The target was very short patch repair endonuclease from Burkholderiales.

Target sequence: MDKVSREKRSEVMRAVRSRDTKPELVVRRTAYALGFRFRVNVKDLPGRPDLAIKSRKKAIFIHGCFWHRHQNCKRSTLPRSNQAYWAKKFAENIKRDELTMATYRSMGWEPLVIWECELADREALSERIKLYLTF

Starting nanobody, numbered sequentially along the chain: DVQLQASGGGSVQAGGSLRLSCVASQNISNIDFMGWYRQVPGSQRERVALIYNDRKSLAGSVEGRFTISRDNAKNSIYLQMNNLKPEDSAVYYCRAIARYSYWGQGTQVTVSS

Predicted structure:
Amino acid sequence: MDKVSREKRSEVMRAVRSRDTKPELVVRRTAYALGFRFRVNVKDLPGRPDLAIKSRKKAIFIHGCFWHRHQNCKRSTLPRSNQAYWAKKFAENIKRDELTMATYRSMGWEPLVIWECELADREALSERIKLYLTF
Amino acid sequence: DVQLQASGGGSVQAGGSLRLSCVASQNISNIDFMGWYRQVPGSQRERVALIYNDRKSLAGSVEGRFTISRDNAKNSIYLQMNNLKPEDSAVYYCRAIARYSYWGQGTQVTVSS
Repeated sequence: MDKVSREKRSEVMRAVRSRDTKPELVVRRTAYALGFRFRVNVKDLPGRPDLAIKSRKKAIFIHGCFWHRHQNCKRSTLPRSNQAYWAKKFAENIKRDELTMATYRSMGWEPLVIWECELADREALSERIKLYLTF
Repeated sequence: DVQLQASGGGSVQAGGSLRLSCVASQNISNIDFMGWYRQVPGSQRERVALIYNDRKSLAGSVEGRFTISRDNAKNSIYLQMNNLKPEDSAVYYCRAIARYSYWGQGTQVTVSS
């Protein structure tokens, strides 16, 4: 029984670790390791934040630099083809992001945005999350 | 890379006031957390004040006496320290926390009885 359960648990942990290259899993694991408990992909909050703790009025958004147009970022490249399509798409994304943040502020919340390019320094990331969730 | 320069320290009598300034080398409007920490010799740096957008948090030992503020146009944060006590004597450091953690050079505050 324990060998089968251990093997299944190991396979699940390998799958989780395989997905840990994704920014949202890095942030979730970091918050969990800090001792926080939270909901993920919270659909009943504006913009479906990647992580939220309603009792603390905290919501974390993880933004891809390309899609959300991270300013002064090497990952926020401009496509060489279909420029009109992409210009419209980016403008729509920026407007949606701005509206979402305004909605949170009207609720008395201040969300944290973590960009995918901000994950390399794990100690700085961990401290940002800890400070934000306890602020 | 963000460089932070802290200034405004000095010597004052107990009950006096000082204002610390921290100037950043880059636009601070995109930096999540900025704040002030202090350190006495032989101790770890302790957080004194933190600012996140328009929200502020002060350590309990300084609440009601210190105020943190942010001026994005001047790329600066400030620490107004009123009713200073001898136990407030320390080297004060400003900090910015974004992709990386950045520290300014310290500025000495000395409060005499």

All structures and binding effects described here were predicted by a model, and none was measured in an experiment.

The first mutant carried F33W in CDR1, where the nanobody's phenylalanine lay against target L131, Y132 and F135. It underperformed in silico relative to the starting design, the initial reference. Tryptophan met the same three residues, so the contacts did not explain the loss, although the larger ring may have fitted less comfortably.

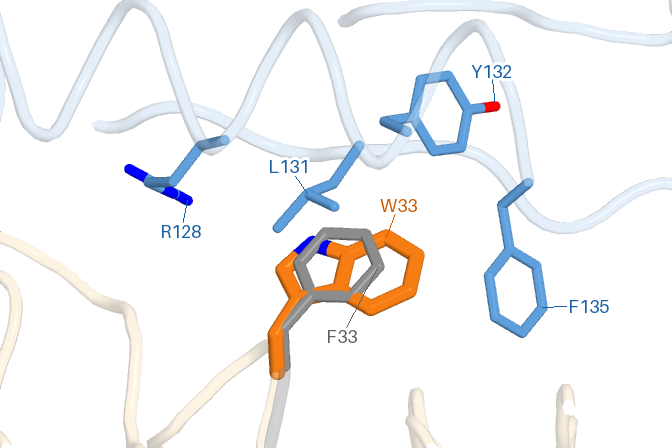
F33W beside target R128, L131, Y132 and F135, with the old side chain in gray, the new one in orange and target residues in blue. In every panel, a dashed line is a polar contact in that particular model; the text counts only contacts that most of the models share.

A98S and Y100G were combined in CDR3, where A98 grazed target A124 and R128, and Y100 rested on target D121. The pair was predicted to boost binding, and this mutant became the reference. S98 kept the same faint contacts, while G100 only brushed D121 and A124. Shedding a bulky ring may have let the loop settle, but neither mutation was tested alone.

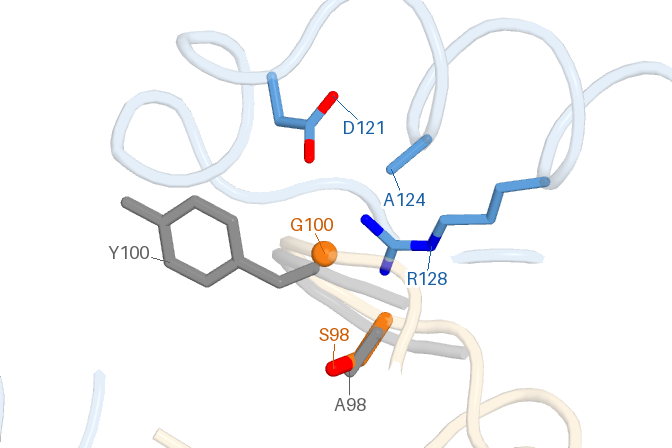
Y100G and A98S with target D121, A124 and R128.

N53E replaced a CDR2 asparagine hydrogen-bonded to target E110, and the accompanying R95Q replaced a CDR3 arginine salt-bridged to target E127. By the model, this mutant was less likely to bind than the reference. E53 set a negative charge beside E110, and Q95 hardly reached E127. Charge repulsion, the lost salt bridge or both could have been responsible.

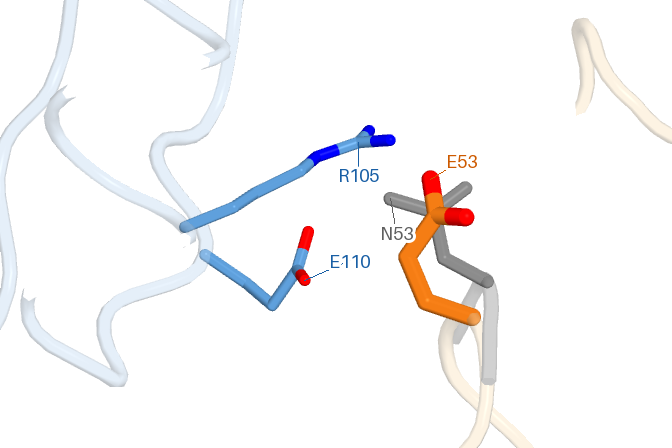
N53E with target R105 and E110.

The next mutant paired F33L, at the ring contacting target L131, Y132 and F135, with G100I, at the glycine skimming target D121 and A124. It was a far poorer predicted binder. I100 pressed on D121, but L33 retained only L131, and binder D32 and N53 lost their packing against target L112 and E110, respectively. Reduced coverage of the hydrophobic patch and a stiffer CDR3 were both plausible causes.

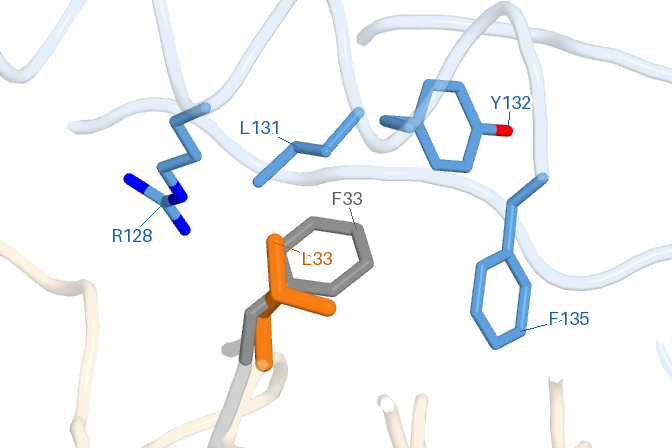
F33L with target R128, L131, Y132 and F135.

R55P and S57H altered two CDR2 residues that touched target F135. R55 also lay along target E110 and hydrogen-bonded to the backbone of target G108, though near the like charge of target K58. Together the mutations were predicted to diminish binding. Neither new residue held a stable contact, and binder N53 no longer packed against E110. Proline could not supply arginine's hydrogen bond and may also have distorted the loop.

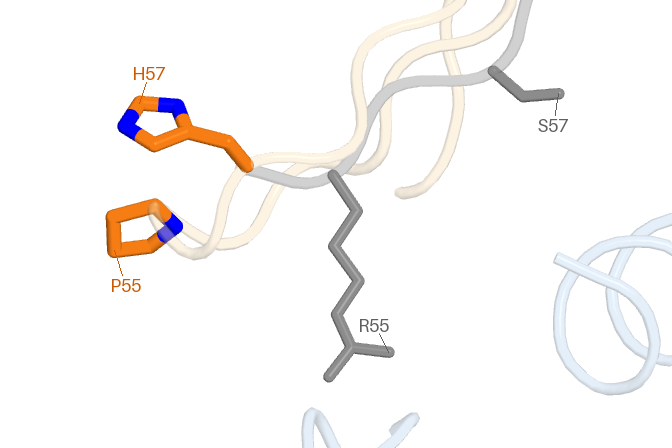
R55P and S57H, with the old binder laid onto the new pose and no target residue near enough to be drawn.

S101I changed a CDR3 serine that made only glancing contact with target D121 and A124. This mutant outperformed the reference in silico and replaced it, adding S101I to A98S and Y100G. The isoleucine settled against E123, A124 and E127 on a target helix. It probably buried the alanine's methyl group and the nonpolar stems of the glutamates, a surface that even charged residues can offer.

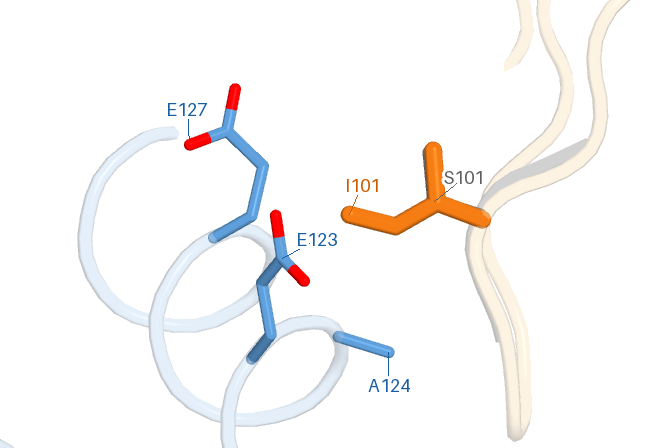
S101I with target E123, A124 and E127.

Y52D was introduced with S98N. In CDR2, Y52 contacted target E110, L112, Y132 and F135 and hydrogen-bonded to the backbone of target P111, whereas S98 merely grazed target A124 and R128. The result was a poorer predicted binder. N98 remained peripheral, but D52 kept only F135, and binder N53 and R55 lost their hydrogen bonds to the target. A short, acidic side chain was probably ill suited to a largely hydrophobic site bordered by E110.

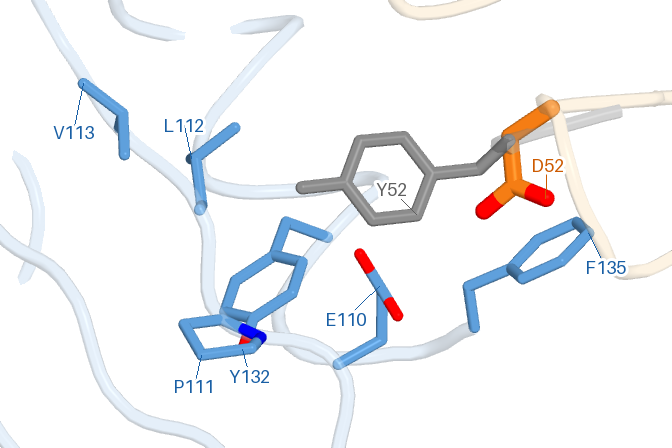
Y52D with target E110, P111, L112, Y132 and F135.

S57G and I101P removed, respectively, a serine resting on target F135 and the isoleucine covering target E123, A124 and E127. The model rated this mutant much less likely to bind. G57 scarcely reached F135, P101 only skimmed target D121 and A124, and binder R95 lost its packing against E127. Thinner contact in both loops, perhaps compounded by proline's backbone constraint, was the likely cause.

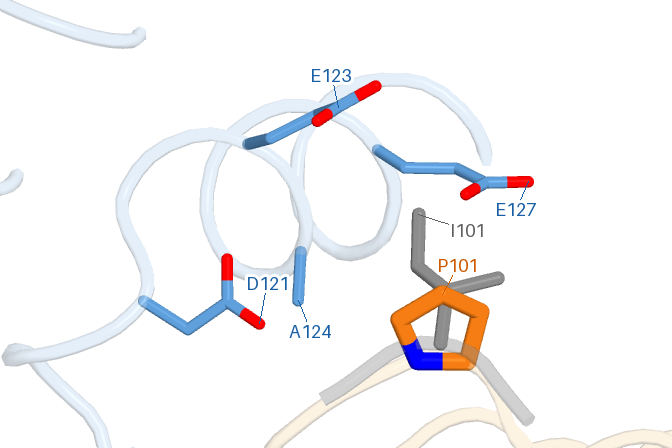
I101P with target D121, E123, A124 and E127.

F33I and Y52R exchanged two aromatic residues that shared target Y132 and F135. F33 also touched target L131, and Y52 target E110, P111 and L112. Predicted binding was essentially unchanged, and the reference was kept. I33 contacted only L131, while R52 formed a salt bridge with E110, preserved the hydrogen bond to the P111 backbone and lay against Y132 and F135. The new charge pair may have offset the lost packing.

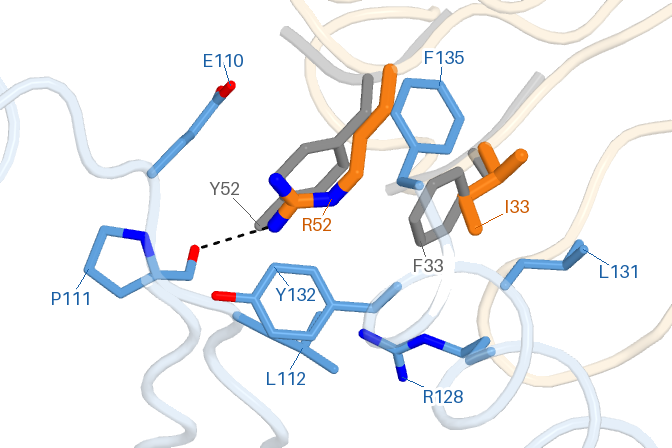
Y52R and F33I with target E110, P111, L112, L131, Y132 and F135.

K56M affected a CDR2 lysine in marginal contact with target F135. The mutant performed on a par with the reference in silico and was not carried forward. Methionine was equally marginal, suggesting that this position contributed little to the interface.

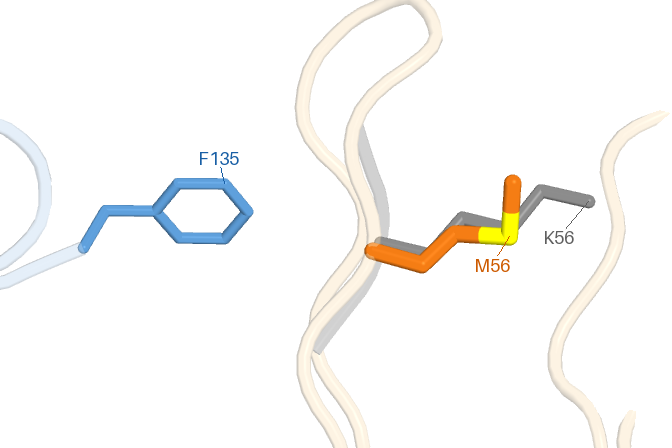
K56M with target F135.

F33Y added a hydroxyl to the ring facing target L131, Y132 and F135, while R99H replaced a CDR3 arginine lying against target E118. This combination underperformed in silico. Y33 kept its neighbors and hydrogen-bonded to the Y132 backbone, and H99 touched both target C117 and E118, but binder Y52 lost contact with F135. These mixed changes gave no clear explanation, although burying a hydroxyl can cost more than its hydrogen bond returns.

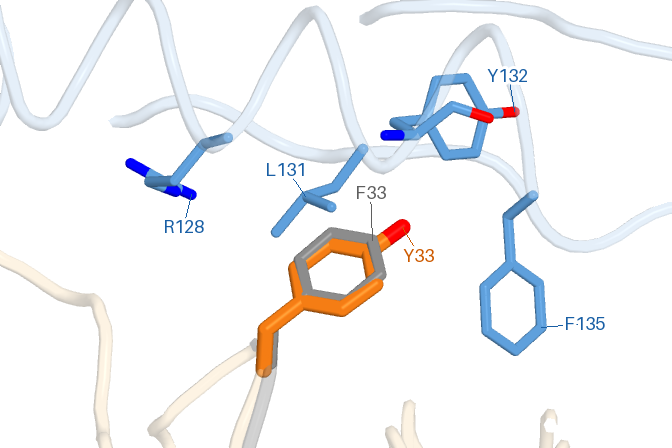
F33Y with target R128, L131, Y132 and F135.

D32W and R55E were then tested together. D32, in CDR1, touched target L112 and formed a salt bridge with target R128, while R55 bonded to the backbone of target G108 and touched target F135. The mutations were predicted to diminish binding. W32 lay against R128 and E55 against F135, but the salt bridge and the hydrogen bond were gone. Packing alone apparently did not make up for these polar interactions.

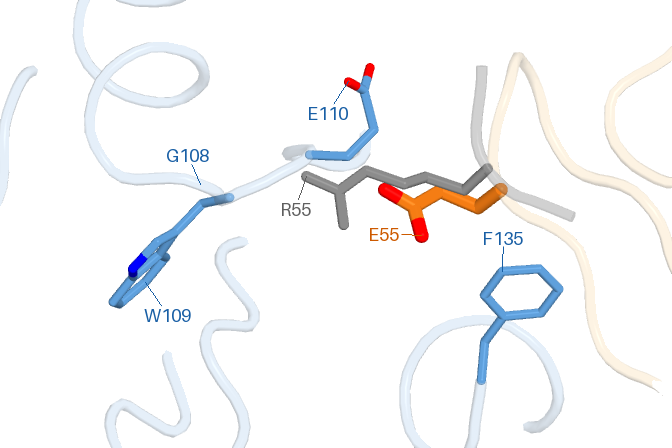
R55E with target G108, W109, E110 and F135.

S98G and G100A swapped small CDR3 residues at the fringe of the interface, S98 near target A124 and R128, and G100 near target D121 and A124. By the model, the mutant was about as likely to bind as the reference, which stayed in place. The same light contacts persisted, consistent with a tolerance for different small side chains here.

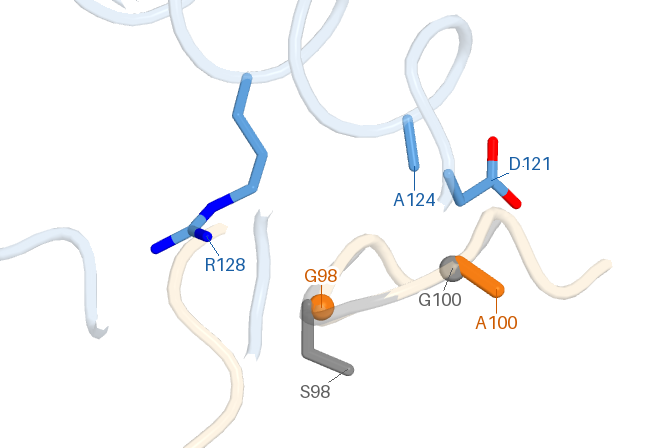
S98G and G100A with target D121, A124 and R128.

Y52F and I97V each trimmed a side chain. Y52 sat among target E110, L112, Y132 and F135 and bonded to the backbone of target P111, and I97, in CDR3, lay on target E127 and R128. The mutant was a better predicted binder and became the reference. F52 lost the hydrogen bond but kept all four packing partners, and V97 added target L131, which binder L50 ceased to touch. Binder R55 also regained contact with E110, and binder R99 a hydrogen bond to the backbone of target C117. The smaller residues may have allowed closer seating, though their separate contributions were not resolved.

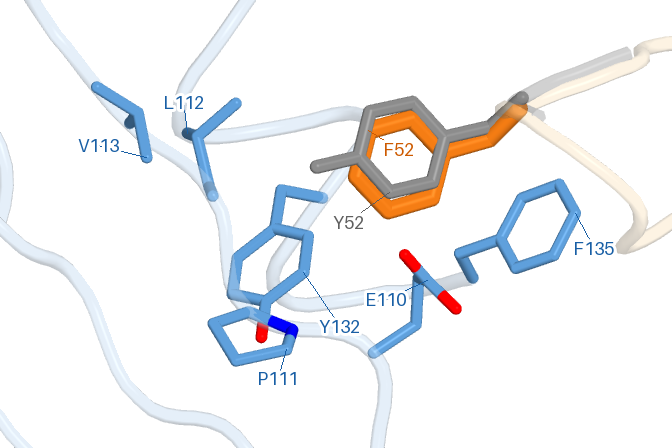
Y52F with target E110, P111, L112, Y132 and F135.

L50A shortened a CDR2 leucine in contact with target F135. It had little predicted effect on binding and was not retained. Alanine still reached F135, and binder F52 gained target L131. That gain may have balanced losses elsewhere: binder F33 parted from target Y132, and target E110 lost its contact with F52 and its hydrogen bond with binder N53.

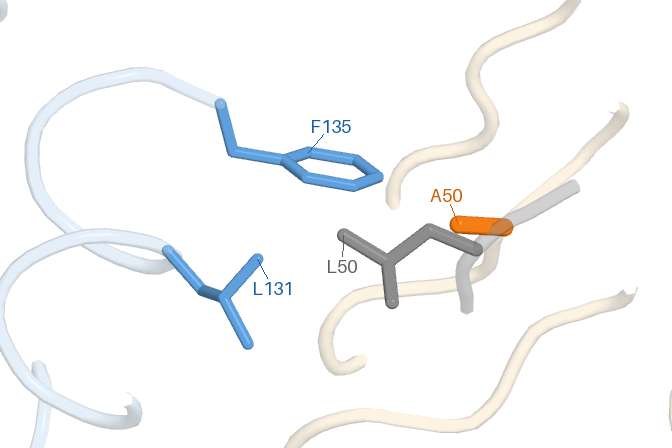
L50A with target L131 and F135.

F33V and V97R changed two residues on the same target helix, F33 at L131 and Y132, and V97 at E127, R128 and L131. The mutant underperformed severely in silico. The model could not place it reliably on the target, so no new contacts could be assigned. Valine may have left the hydrophobic patch uncovered, and arginine may have brought excess bulk and positive charge close to R128.

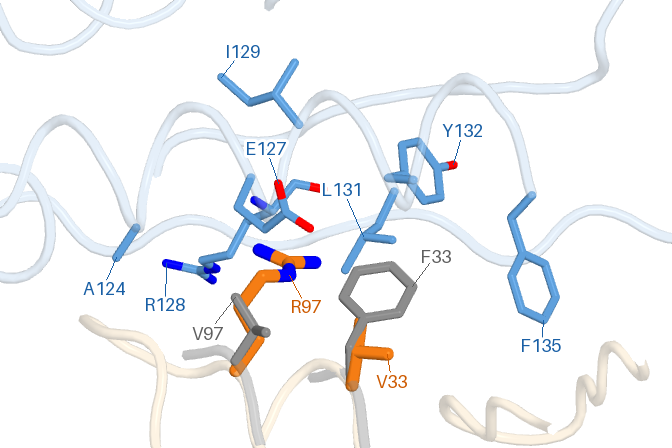
V97R and F33V, laid onto the earlier design's pose, with target A124, E127, R128, L131, Y132 and F135.

G100R put a long, basic side chain where glycine had just brushed target D121 and A124. This was neither a better nor a poorer predicted binder, and the reference kept its glycine. R100 made the same slight contacts and formed no salt bridge with D121, suggesting that it mostly faced solvent.

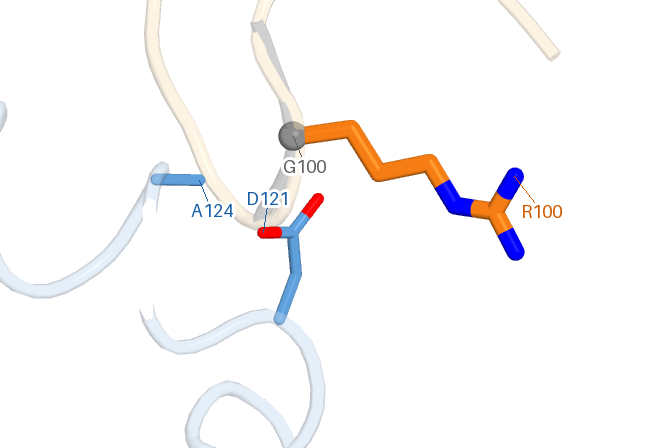
G100R with target D121 and A124.

F33S and N53G removed the ring lying on target L131 and Y132 and the amide bonded to target E110. The mutant was less likely to bind, according to the model. S33 only grazed L131, and G53 had no persistent contact. Binder D32 also lost target L112, binder F52 traded E110 for L131, and binder R55 lost its bond to target G108, which suggested a loosening across both CDR1 and CDR2.

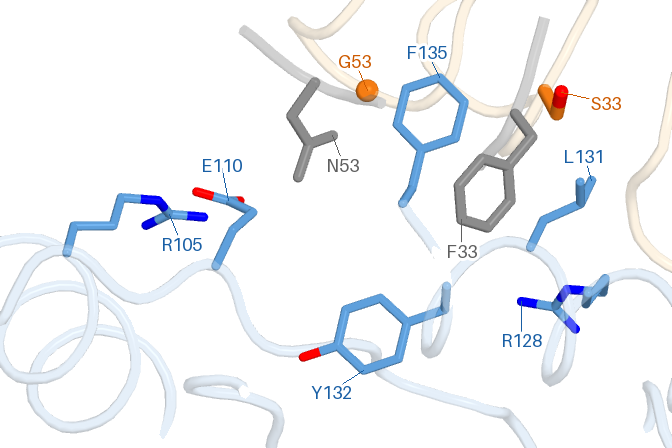
F33S and N53G with target R105, E110, R128, L131, Y132 and F135.

The best design overall carried Y52F, I97V, A98S, Y100G and S101I. It was a far better predicted binder than the starting nanobody, and its interface was modelled with confidence.

Final sequence: DVQLQASGGGSVQAGGSLRLSCVASQNISNIDFMGWYRQVPGSQRERVALIFNDRKSLAGSVEGRFTISRDNAKNSIYLQMNNLKPEDSAVYYCRAVSRGIYWGQGTQVTVSS

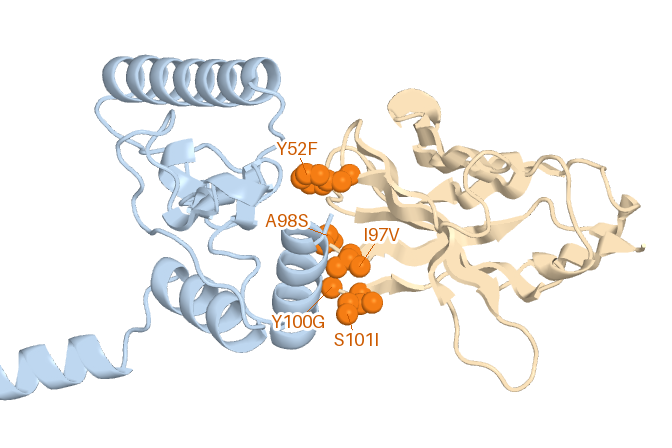
The final complex, with the target in pale blue, the binder in pale orange and side chains that differ from the start as orange spheres.

The predictions favored a binder that covered the hydrophobic surface of target L112, L131, Y132 and F135. Phenylalanines at binder positions 33 and 52 filled this role, with a compact valine at 97, and isoleucine at 101 extended the packing along the helix to target E123, A124 and E127. No mutant lacking F33 improved on its reference, although arginine at 52, paired with target E110, was tolerated alongside isoleucine at 33. Around this core, the model favored complementary polar residues: binder D32 opposite target R128, binder R95 opposite target E127, binder N53 donating a hydrogen bond to target E110, and binder R55 and R99 bonding to the target backbone at G108 and C117. Binder positions 50, 56, 98 and 100 accepted some substitutions with little predicted effect.

The predictions argued against acidic residues at binder positions 52, 53 and 55 near target E110, proline at 55 or 101, arginine at 97, and either tryptophan or a small side chain at 33. Apart from F33W, these cautions came from double mutants and remained inferences about the individual positions.